Q: What are the two sequences? The target is a cupin domain-containing protein from Nitrosomonadaceae, possibly just one domain of it: MIAGGVDQHFGAPPTPESYRKVTKMMKAILADLMQRIPGKASPEWPMGEPFALAFAHGTMSVEVSAPRDSDIQTPHDQDELYFIHTGRGEIVIAGERHVFEPGMVFFVAAHVEHRLENFSPDFTTWVVFWGPKGGEKSSGAAD
The binder is a 64-residue minibinder, which starts as: MKLYKTDGSATLFFNTNKDDLEEIVEGFQALARFLAKFKNPAVTLIPPDDPDEPEYLEVERVDD

This is the structural model for those sequences.
Amino acid sequence: MIAGGVDQHFGAPPTPESYRKVTKMMKAILADLMQRIPGKASPEWPMGEPFALAFAHGTMSVEVSAPRDSDIQTPHDQDELYFIHTGRGEIVIAGERHVFEPGMVFFVAAHVEHRLENFSPDFTTWVVFWGPKGGEKSSGAAD
Amino acid sequence: MKLYKTDGSATLFFNTNKDDLEEIVEGFQALARFLAKFKNPAVTLIPPDDPDEPEYLEVERVDD
Repeated sequence: MIAGGVDQHFGAPPTPESYRKVTKMMKAILADLMQRIPGKASPEWPMGEPFALAFAHGTMSVEVSAPRDSDIQTPHDQDELYFIHTGRGEIVIAGERHVFEPGMVFFVAAHVEHRLENFSPDFTTWVVFWGPKGGEKSSGAAD
Repeated sequence: MKLYKTDGSATLFFNTNKDDLEEIVEGFQALARFLAKFKNPAVTLIPPDDPDEPEYLEVERVDD
């Protein structure tokens, strides 16, 4: 099925001509990122930042987050995705509670209140931010 | 948007300027399911020189 979905293929991707001059490659390995957590201590994170930046390019940034005690979140200026990697718990987005487990993805629009709660001690997630400040405009939204 | 999978890797070709939100979520969701199979995945972002071409995000197992 291709209508509105991802076109899936088995096998290695073709090597398009436009990629033969690629001089930037940004690679991150989960175990290496986890060695950096907790990161820098600050008043907001007195025990160190529970996340590590993998890489950033253009408007996109990718990080790994592994909070252990609490999740102190403020709304972000960009759209973001949480890619649950390990652990179980709950994410509250705009007041709606969702149970999460490995392999789930949650979209949080820019400026939307969200938090992570009741998560297991092995919780880790990838977080991707991208797009313009304030998020992409919703197509077809009436309100 | 296109996703290519092998036994130990997956590559998602995407363009956040052209793909709509539903495609972005579906594509990254498929990639996340593949990621969750590995205890120690590696993630690689390769942007093209031409901004009209898609970026690609590759996930692969790190041998252990």

A: Keep one caution in view: structures and binding effects alike come from a prediction model's judgement of the interface, and nothing here is measured.

Q: Where does the binder sit?

A: On a largely hydrophobic face of the target. The binder's first strand, residues 2 to 5, runs along target residues Asp7 to Gly11, sharing backbone hydrogen bonds. Its third strand, residues 41 to 46, does the same with target Met26, Ala28 and Leu30. Between them, the binder's helix lies over target Leu81, Phe83, Phe107, Trp126 and Trp130. Loops near binder residues 47 to 54 reach target Tyr19 and its surroundings.

Q: Start with the first strand and a distant loop. Is the Tyr4Phe/Asp49Leu mutant predicted to bind the target weaker than the starting design, or stronger?

A: Weaker, by prediction; the starting design stays the best. Tyr4 lies against target His9, Ala12, Pro13 and Pro14, and Phe4 keeps all but Ala12. Leu49 gains target Val22, where Asp49 made only marginal contact with Ser18 and Lys21. Elsewhere, Phe38 loses its backbone hydrogen bond to target His85. Losing the tyrosine hydroxyl may matter, but the two swaps aren't separated.

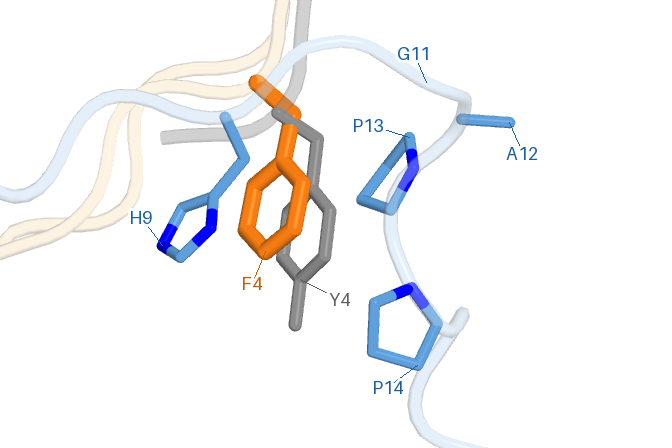
Tyr4Phe in close-up, with the old side chain gray, the new one orange and target residues His9, Gly11, Ala12, Pro13 and Pro14 blue. In every panel, a dashed line is a polar contact in that particular model; the text counts only contacts that most of the models share.

Q: Should Tyr4Ile/Leu45Gln/Glu53Ser/Tyr56Trp go into the affinity-maturation round? That touches the first, third and fourth strands and a loop.

A: No; it is predicted to undermine binding, so none of the four is kept. Tyr4 has its histidine and proline contacts, Leu45 sits on target Met26 and Phe55 while its backbone bonds with Met26, and Tyr56 rests on target Tyr19. Glu53 makes only marginal contact. The mutant's arrangement is too uncertain to read new contacts from. One plausible factor is polar Gln45 among greasy neighbours, but four swaps at once leave the cause open.

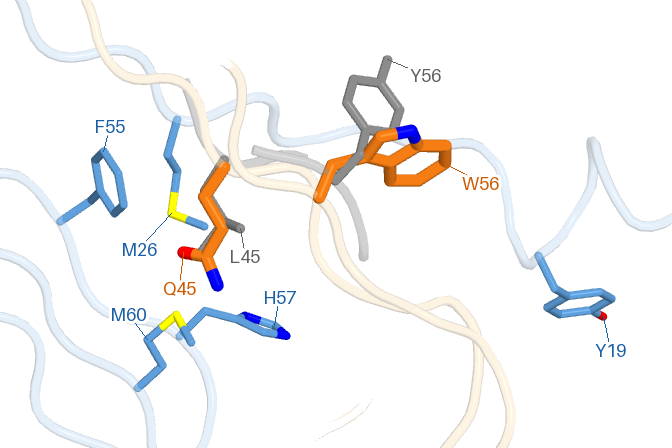
Leu45Gln and Tyr56Trp in close-up, with target residues Tyr19, Met26, Phe55, His57 and Met60.

Q: How is the thermodynamic favourability of binding affected by Lys2Ser/Tyr4Arg, both in the first strand?

A: It goes down, by prediction, and the starting design remains the best. Lys2 had lain on target His9, and Tyr4 on His9 and the nearby prolines; neither Ser2 nor Arg4 holds a lasting contact. Next door, Met1 and Leu3 lose their backbone hydrogen bonds with target Asp7. A charged, non-aromatic arginine probably replaces tyrosine poorly here, though Lys2Ser may share the blame.

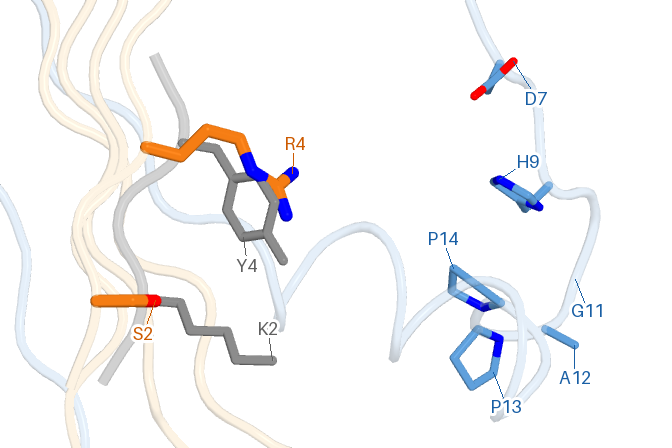
Lys2Ser and Tyr4Arg in close-up, with target residues Asp7, His9, Gly11, Ala12, Pro13 and Pro14.

Q: Now the third strand. Is the Pro41Gln/Ala42Phe mutant predicted to bind weaker than the best design so far, or stronger?

A: Much weaker, by prediction, so both swaps are dropped. Pro41 packs against target Leu30 and His85 and shares a backbone hydrogen bond with Leu30. Ala42 merely grazes target Lys27, Ala28 and Ile29. The model settles on no reliable placement for the mutant. Phenylalanine is far larger than alanine and may not fit beside the target strand, but Pro41Gln could be just as responsible.

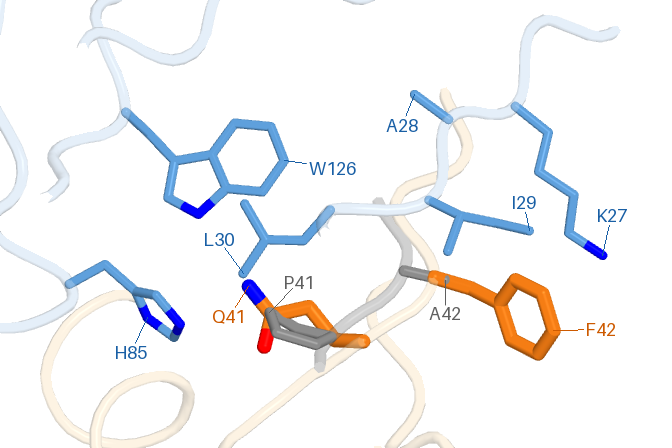
Pro41Gln and Ala42Phe in close-up, with target residues Lys27, Ala28, Ile29, Leu30, His85 and Trp126.

Q: Should Ala32Gly/Leu35Tyr/Pro47Leu/Pro48Met go into the affinity-maturation round? Two are in the helix, two in the loop after the third strand.

A: No; it seems to undermine binding badly, by prediction, and the best design is unchanged. Ala32 touches target Phe83, Leu35 touches Trp126, Pro47 covers Met26 and His57, and Pro48 meets Tyr19. The mutant's own contacts can't be read with confidence. Replacing two rigid prolines with flexible side chains may loosen the loop, but nothing separates that from the helix swaps.

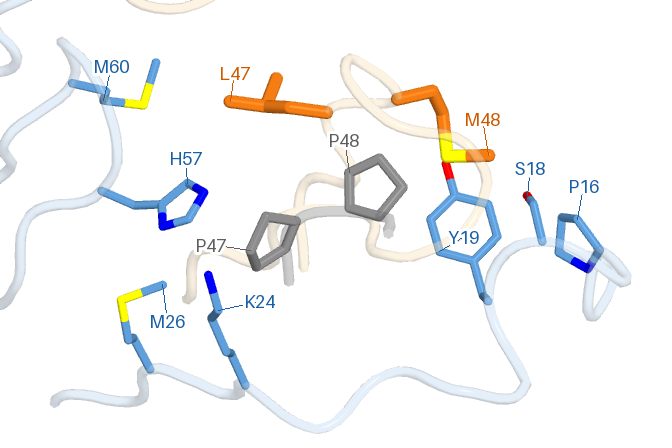
Pro47Leu and Pro48Met, with the mutant laid onto the earlier design's pose, near target residues Pro16, Ser18, Tyr19, Lys24, Met26, His57 and Met60.

Q: How is the thermodynamic favourability of binding affected by Leu3Ile/Tyr4Arg/Phe28Leu/Lys39Asp, spread over the first strand, the helix and the loop after it?

A: It goes down a long way, by prediction; nothing is carried forward. Leu3 bonds through its backbone with target Asp7 and His9 and lies on Gln8. Tyr4 has its usual contacts, Phe28 fills a space by target Met60, Leu81 and Phe83, and Lys39 is peripheral. No trustworthy new contacts emerge. Tyr4Arg also appears in the Lys2Ser/Tyr4Arg mutant, likewise predicted to be weaker, so it is a suspect, but the smaller, non-aromatic Leu28 is another.

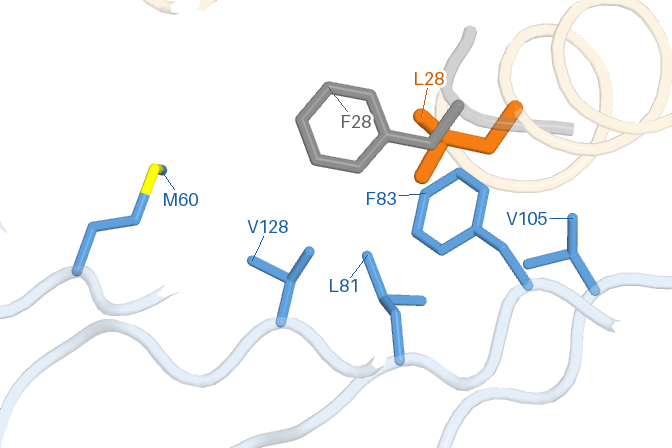
Phe28Leu in close-up, with target residues Met60, Leu81, Phe83, Val105 and Val128.

Q: Is the Thr11Tyr/Ala42Met mutant, with one swap in the second strand and one in the third, predicted to bind weaker than the best design so far, or stronger?

A: Probably neither; the prediction is roughly equal, and the starting design stays in place. Tyr11 meets target Pro13 just as Thr11 did, while Met42 now rests on target Ile29. Leu45 adds His57, but Lys5 loses a hydrogen bond to target Gln8 and Glu60 loses its salt bridge with target Lys27. New hydrophobic contact may be offsetting lost polar contact.

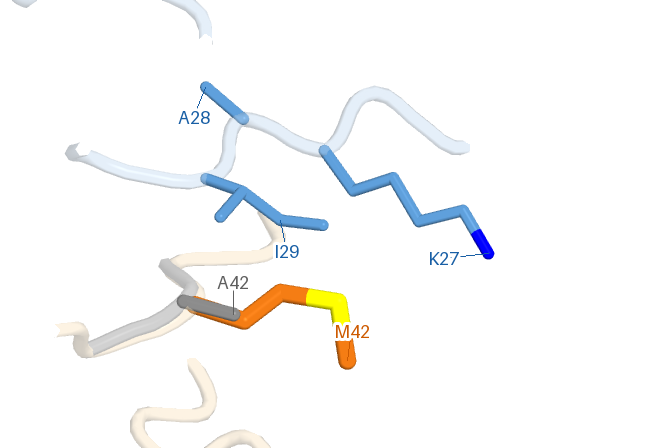
Ala42Met in close-up, with target residues Lys27, Ala28 and Ile29.

Q: Should Pro54Lys/Leu57His go into the affinity-maturation round? Residue 54 is in a loop, and 57 is in the fourth strand.

A: No; it seems to undermine binding heavily, by prediction, and both swaps are left out. Pro54 offers a backbone hydrogen bond to target Tyr19, and Leu57 only skims target Phe55. The mutant has no dependable arrangement to compare. Lysine brings positive charge towards a region containing target Arg20 and Lys21, which may be unfavourable, but the histidine swap can't be excluded.

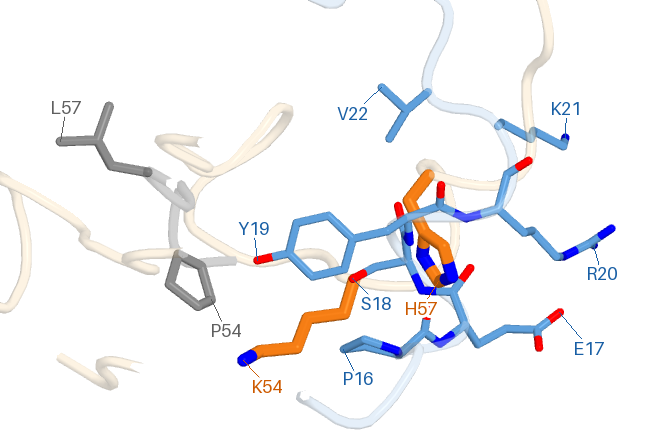
Pro54Lys and Leu57His, with the mutant laid onto the earlier design's pose, near target residues Pro16, Glu17, Ser18, Tyr19, Arg20, Lys21 and Val22.

Q: How is the thermodynamic favourability of binding affected by Ile24Arg/Thr44Leu/Ile46Phe/Pro54Val, from helix to third strand to loop?

A: It goes down sharply, by prediction, and the best design so far is still the starting one. Ile24 rests on target Trp130, Thr44 on Met25 and Lys27, and Ile46 on Val22 and Met25, while Pro54 has its backbone bond to Tyr19. The mutant's contacts are unresolved. Putting a charged arginine where isoleucine met tryptophan is a likely problem, though not an isolated one.

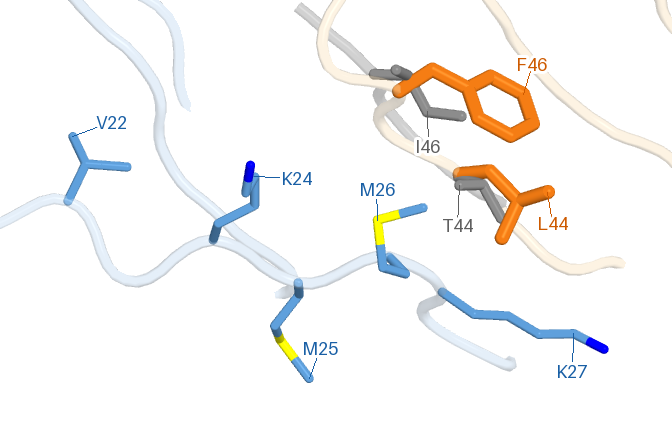
Thr44Leu and Ile46Phe in close-up, with target residues Val22, Lys24, Met25, Met26 and Lys27.

Q: Is the Val25Ile/Leu35Gln mutant, with both swaps in the helix, predicted to bind weaker than the best design so far, or stronger?

A: Stronger, by prediction, so Ile25 and Gln35 are carried forward. Val25 scarcely met the target; the slightly larger Ile25 reaches Phe107. Leu35 packed on target Trp126, whereas Gln35 hydrogen-bonds to His85, Trp126 and the backbone of Ile84. Those gains seem to outweigh some losses, including Ile24's contact with Trp130 and Phe38's backbone bond to His85. Glutamine probably suits the polar groups here better than leucine, but the pair shares the credit.

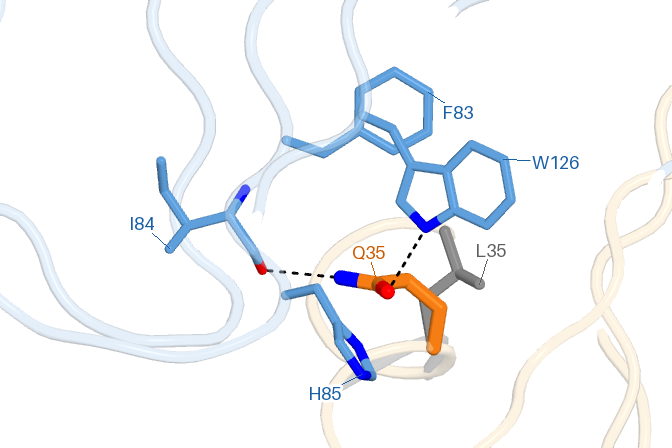
Leu35Gln in close-up, with target residues Phe83, Ile84, His85 and Trp126.

Q: Should Arg33Glu/Pro47Ala go into the affinity-maturation round? That is one helix swap and one loop swap.

A: Optional; predicted binding seems unaffected, and the design with Ile25 and Gln35 remains the best. Residue 33 grazes target Gly103 either way. Ala47 gives up target Met26 but keeps His57 and gains a backbone hydrogen bond with Lys24. That exchange may roughly balance.

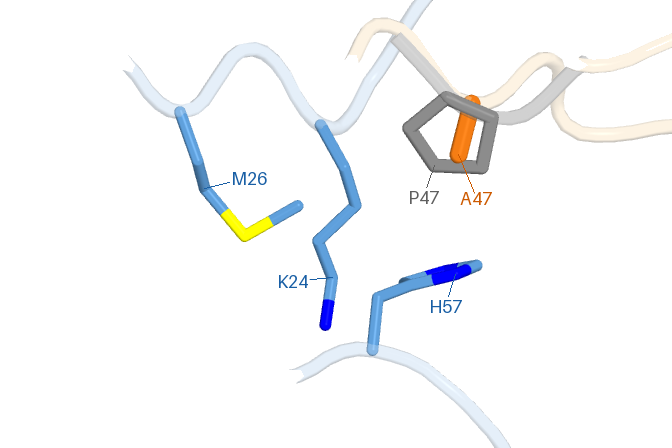
Pro47Ala in close-up, with target residues Lys24, Met26 and His57.

Q: How is the thermodynamic favourability of binding affected if the same two swaps gain company, as Glu23Asp/Arg33Glu/Pro47Ala/Leu57Phe?

A: It goes up, by prediction, and all four are carried forward. Ala47 and Glu33 behave as before. Asp23, in the helix, keeps the side-chain hydrogen bond to the backbone of target Gly5 that Glu23 made. Phe57, in the fourth strand, packs on target Val62, Phe83 and Val128, where Leu57 had no lasting contact. As Arg33Glu/Pro47Ala alone was neutral, the gain seems to need Glu23Asp, Leu57Phe or both. The larger aromatic ring is the likelier contributor, judging by contacts.

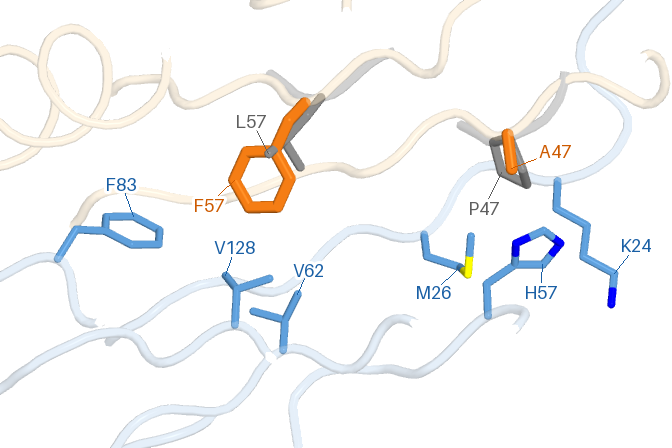
Pro47Ala and Leu57Phe in close-up, with target residues Lys24, Met26, His57, Val62, Phe83 and Val128.

Q: Is the Met1Leu/Asp23Tyr mutant, changed at the chain start and in the helix, predicted to bind weaker than the best design so far, or stronger?

A: Much weaker, by prediction; Met1 and Asp23 stay. Met1 loses its packing on target Val6 and its backbone bond with Asp7, and residue 23 loses its bond to Gly5. Neither replacement finds a stable contact. Tyrosine is much bulkier than aspartate and lacks its charge, which may explain part of this, but Met1Leu is not tested alone.

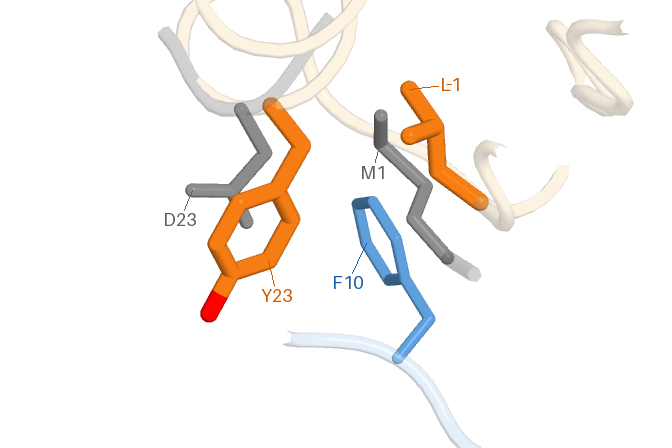
Met1Leu and Asp23Tyr, with the old binder laid onto the new pose, near target residue Phe10.

Q: Should Gly27Ala/Phe28Trp, neighbours in the helix, go into the affinity-maturation round?

A: No; it seems to undermine binding, by prediction, so Gly27 and Phe28 remain. Yet the local contacts grow: Ala27 touches target Val6, and Trp28 covers Leu81, Phe83 and Val128, where Phe28 had only Leu81. The cost shows at binder Phe57, which loses target Val62 and Phe83. Tryptophan's extra bulk may crowd it out, though Gly27Ala could contribute.

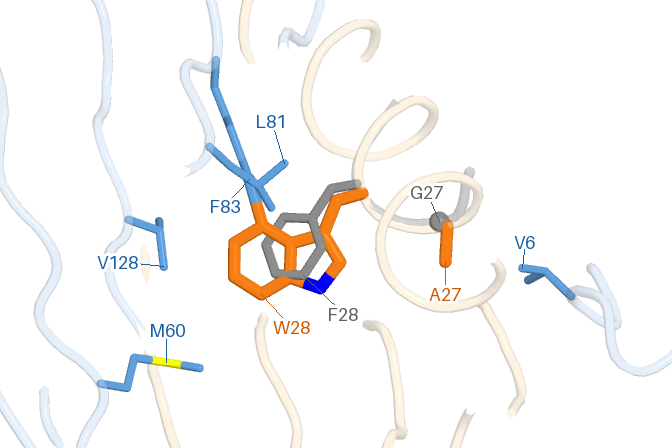
Gly27Ala and Phe28Trp in close-up, with target residues Val6, Met60, Leu81, Phe83 and Val128.

Q: How is the thermodynamic favourability of binding affected by Val43Ile/Ala47Pro, in the third strand and the loop after it?

A: It goes up, by prediction. Ile43 is carried forward, and position 47 returns to its original proline. Ile43 keeps the backbone bond with target Ala28 and contact with Phe55 and Trp126, and adds Phe83. Pro47 swaps the backbone bond with Lys24 for packing on Lys24, Met26 and His57. More hydrophobic contact may help, but the swaps aren't separated.

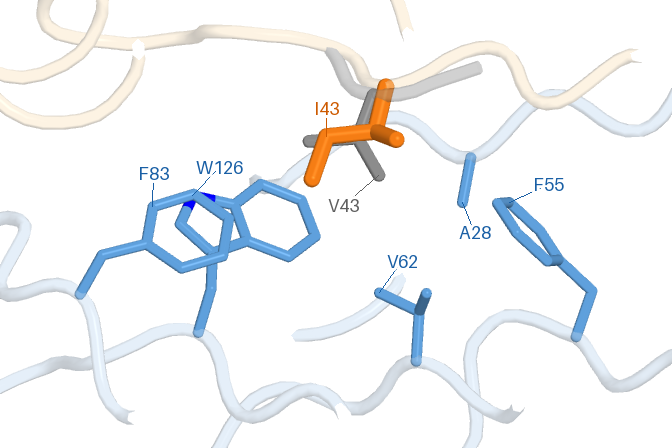
Val43Ile in close-up, with target residues Ala28, Phe55, Val62, Phe83 and Trp126.

Q: Is the Tyr4Asn/Pro47Glu mutant, changed in the first strand and that same loop, predicted to bind weaker than the best design so far, or stronger?

A: Much weaker, by prediction, and neither swap is kept. Glu47 looks respectable, with a backbone bond to target Lys24 and a hydrogen bond to His57. Asn4, however, holds nothing steadily; Met1 loses Val6 and Asp7, and Lys2 loses His9. A small polar asparagine probably can't replace tyrosine's aromatic surface, although Pro47Glu may add to the harm.

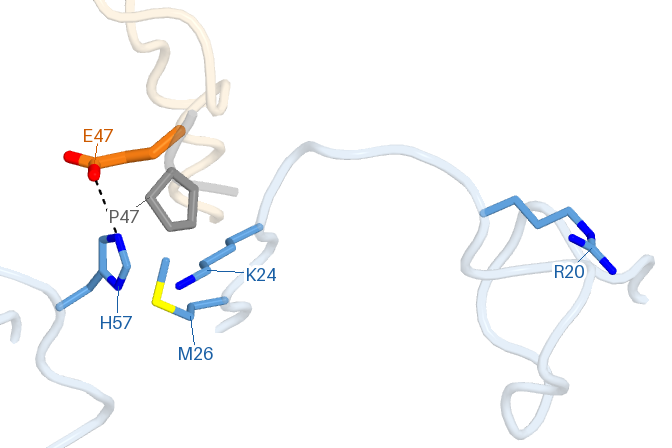
Pro47Glu in close-up, with target residues Arg20, Lys24, Met26 and His57.

Q: Should Pro41Trp/Asp49Glu, in the third strand and the loop beyond it, go into the affinity-maturation round?

A: No; it seems to undermine binding severely, by prediction, so Pro41 and Asp49 stay. Trp41 keeps the backbone bond with target Leu30 and gains Phe83, Trp126 and a hydrogen bond to His85. But Gln35 loses its bond to Trp126, Phe57 loses Phe83 and Val128, and Glu49 lacks Asp49's hydrogen bond to Thr23. The large tryptophan may be displacing useful neighbours.

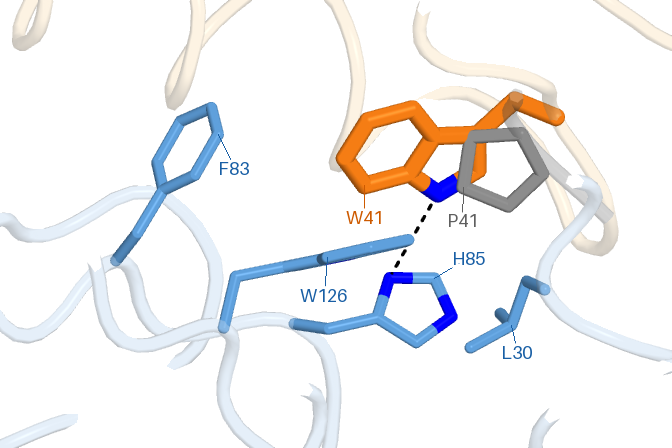
Pro41Trp in close-up, with target residues Leu30, Phe83, His85 and Trp126.

Q: How is the thermodynamic favourability of binding affected by Lys39Gly/Ile43Val, which takes residue 43 back to valine and changes the loop after the helix?

A: It is essentially unaffected, by prediction, and the best design keeps Lys39 and Ile43. Gly39 stays marginal, as Lys39 was. Val43 retains the backbone bond with target Ala28 and contact with Trp126, but loses Phe55 and Phe83. Asp49 also loses its bond to Thr23. The contacts alone don't explain why so little changes.

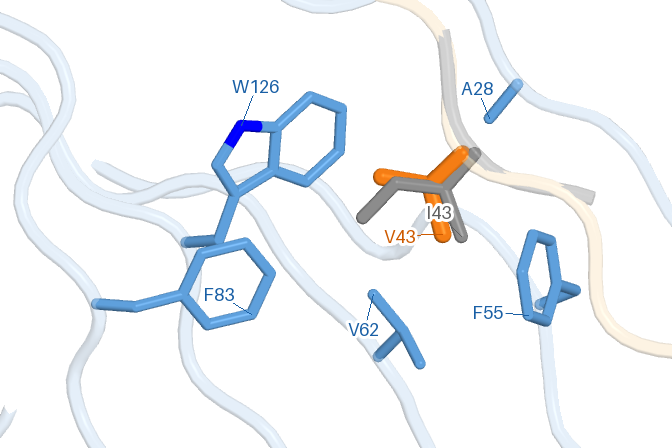
Ile43Val in close-up, with target residues Ala28, Phe55, Val62, Phe83 and Trp126.

Q: Is the Asp7Lys/Pro54Glu mutant, with both swaps in loops, predicted to bind weaker than the best design so far, or stronger?

A: Stronger, by prediction, so Lys7 and Glu54 are carried forward. Residue 7 has no lasting target contact before or after, and residue 54 keeps its backbone bond to target Arg20. Elsewhere, Lys39 gains a backbone bond to His85, Glu55 reaches Met60 and Tyr56 reaches Pro13, while Phe13 loses Tyr19. Glutamate's negative charge near Arg20 may help, but the pair is not separated.

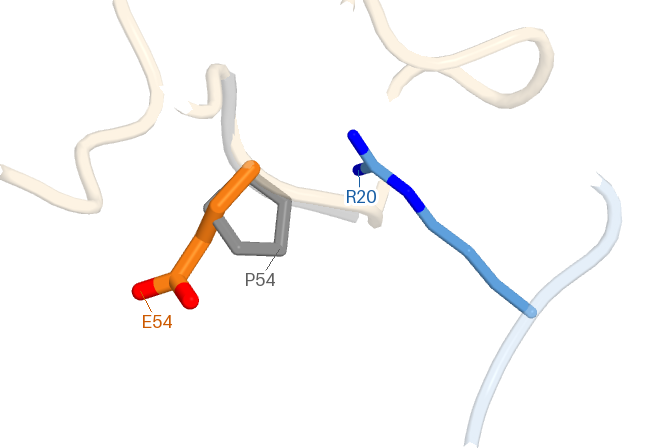
Pro54Glu in close-up, with target residue Arg20.

Q: Which design ends up best?

A: This last one, predicted to bind far better than the start, with a confidently modelled interface. It carries Lys7, Asp23, Ile25, Glu33, Gln35, Ile43, Glu54 and Phe57: MKLYKTKGSATLFFNTNKDDLEDIIEGFQALAEFQAKFKNPAITLIPPDDPDEEEYFEVERVDD

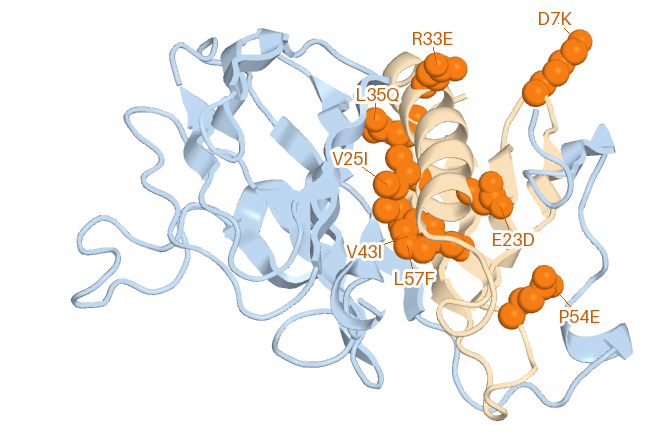
The whole final complex, with the target pale blue, the binder pale orange and the side chains that differ from the start shown as orange spheres.

Q: So what does this target want from a binder?

A: The predictions favor two strands bonded to the target's backbone, with a mostly hydrophobic helix between them. In the first strand, keep tyrosine at 4: every mutant with phenylalanine, isoleucine, arginine or asparagine there is predicted to fare worse, though always alongside other swaps. In the helix, keep a small acid at 23 and phenylalanine at 28, since mutants with leucine or tryptophan at 28 lose ground in the predictions. Glutamine at 35 suits the polar groups around His85, and isoleucine at 25 came with it.

In the third strand, keep proline at 41; the glutamine and tryptophan mutants are both predicted to fall far behind. Position 43 accepts valine or isoleucine. At 47, proline and alanine both look workable, whereas leucine and glutamate appear only in combinations predicted to be much weaker. An acid at 54, near Arg20, looks more promising than lysine or valine. Phenylalanine at 57 reaches a greasy patch that leucine misses, and histidine there appears only in a pair predicted to do badly.

Avoid putting charge where the target offers aromatic or greasy surface, and avoid bulk that pushes neighbours away: a new contact can cost more than it brings. Most of these swaps were tried in company, so treat each as a lead to test singly, not as a settled rule.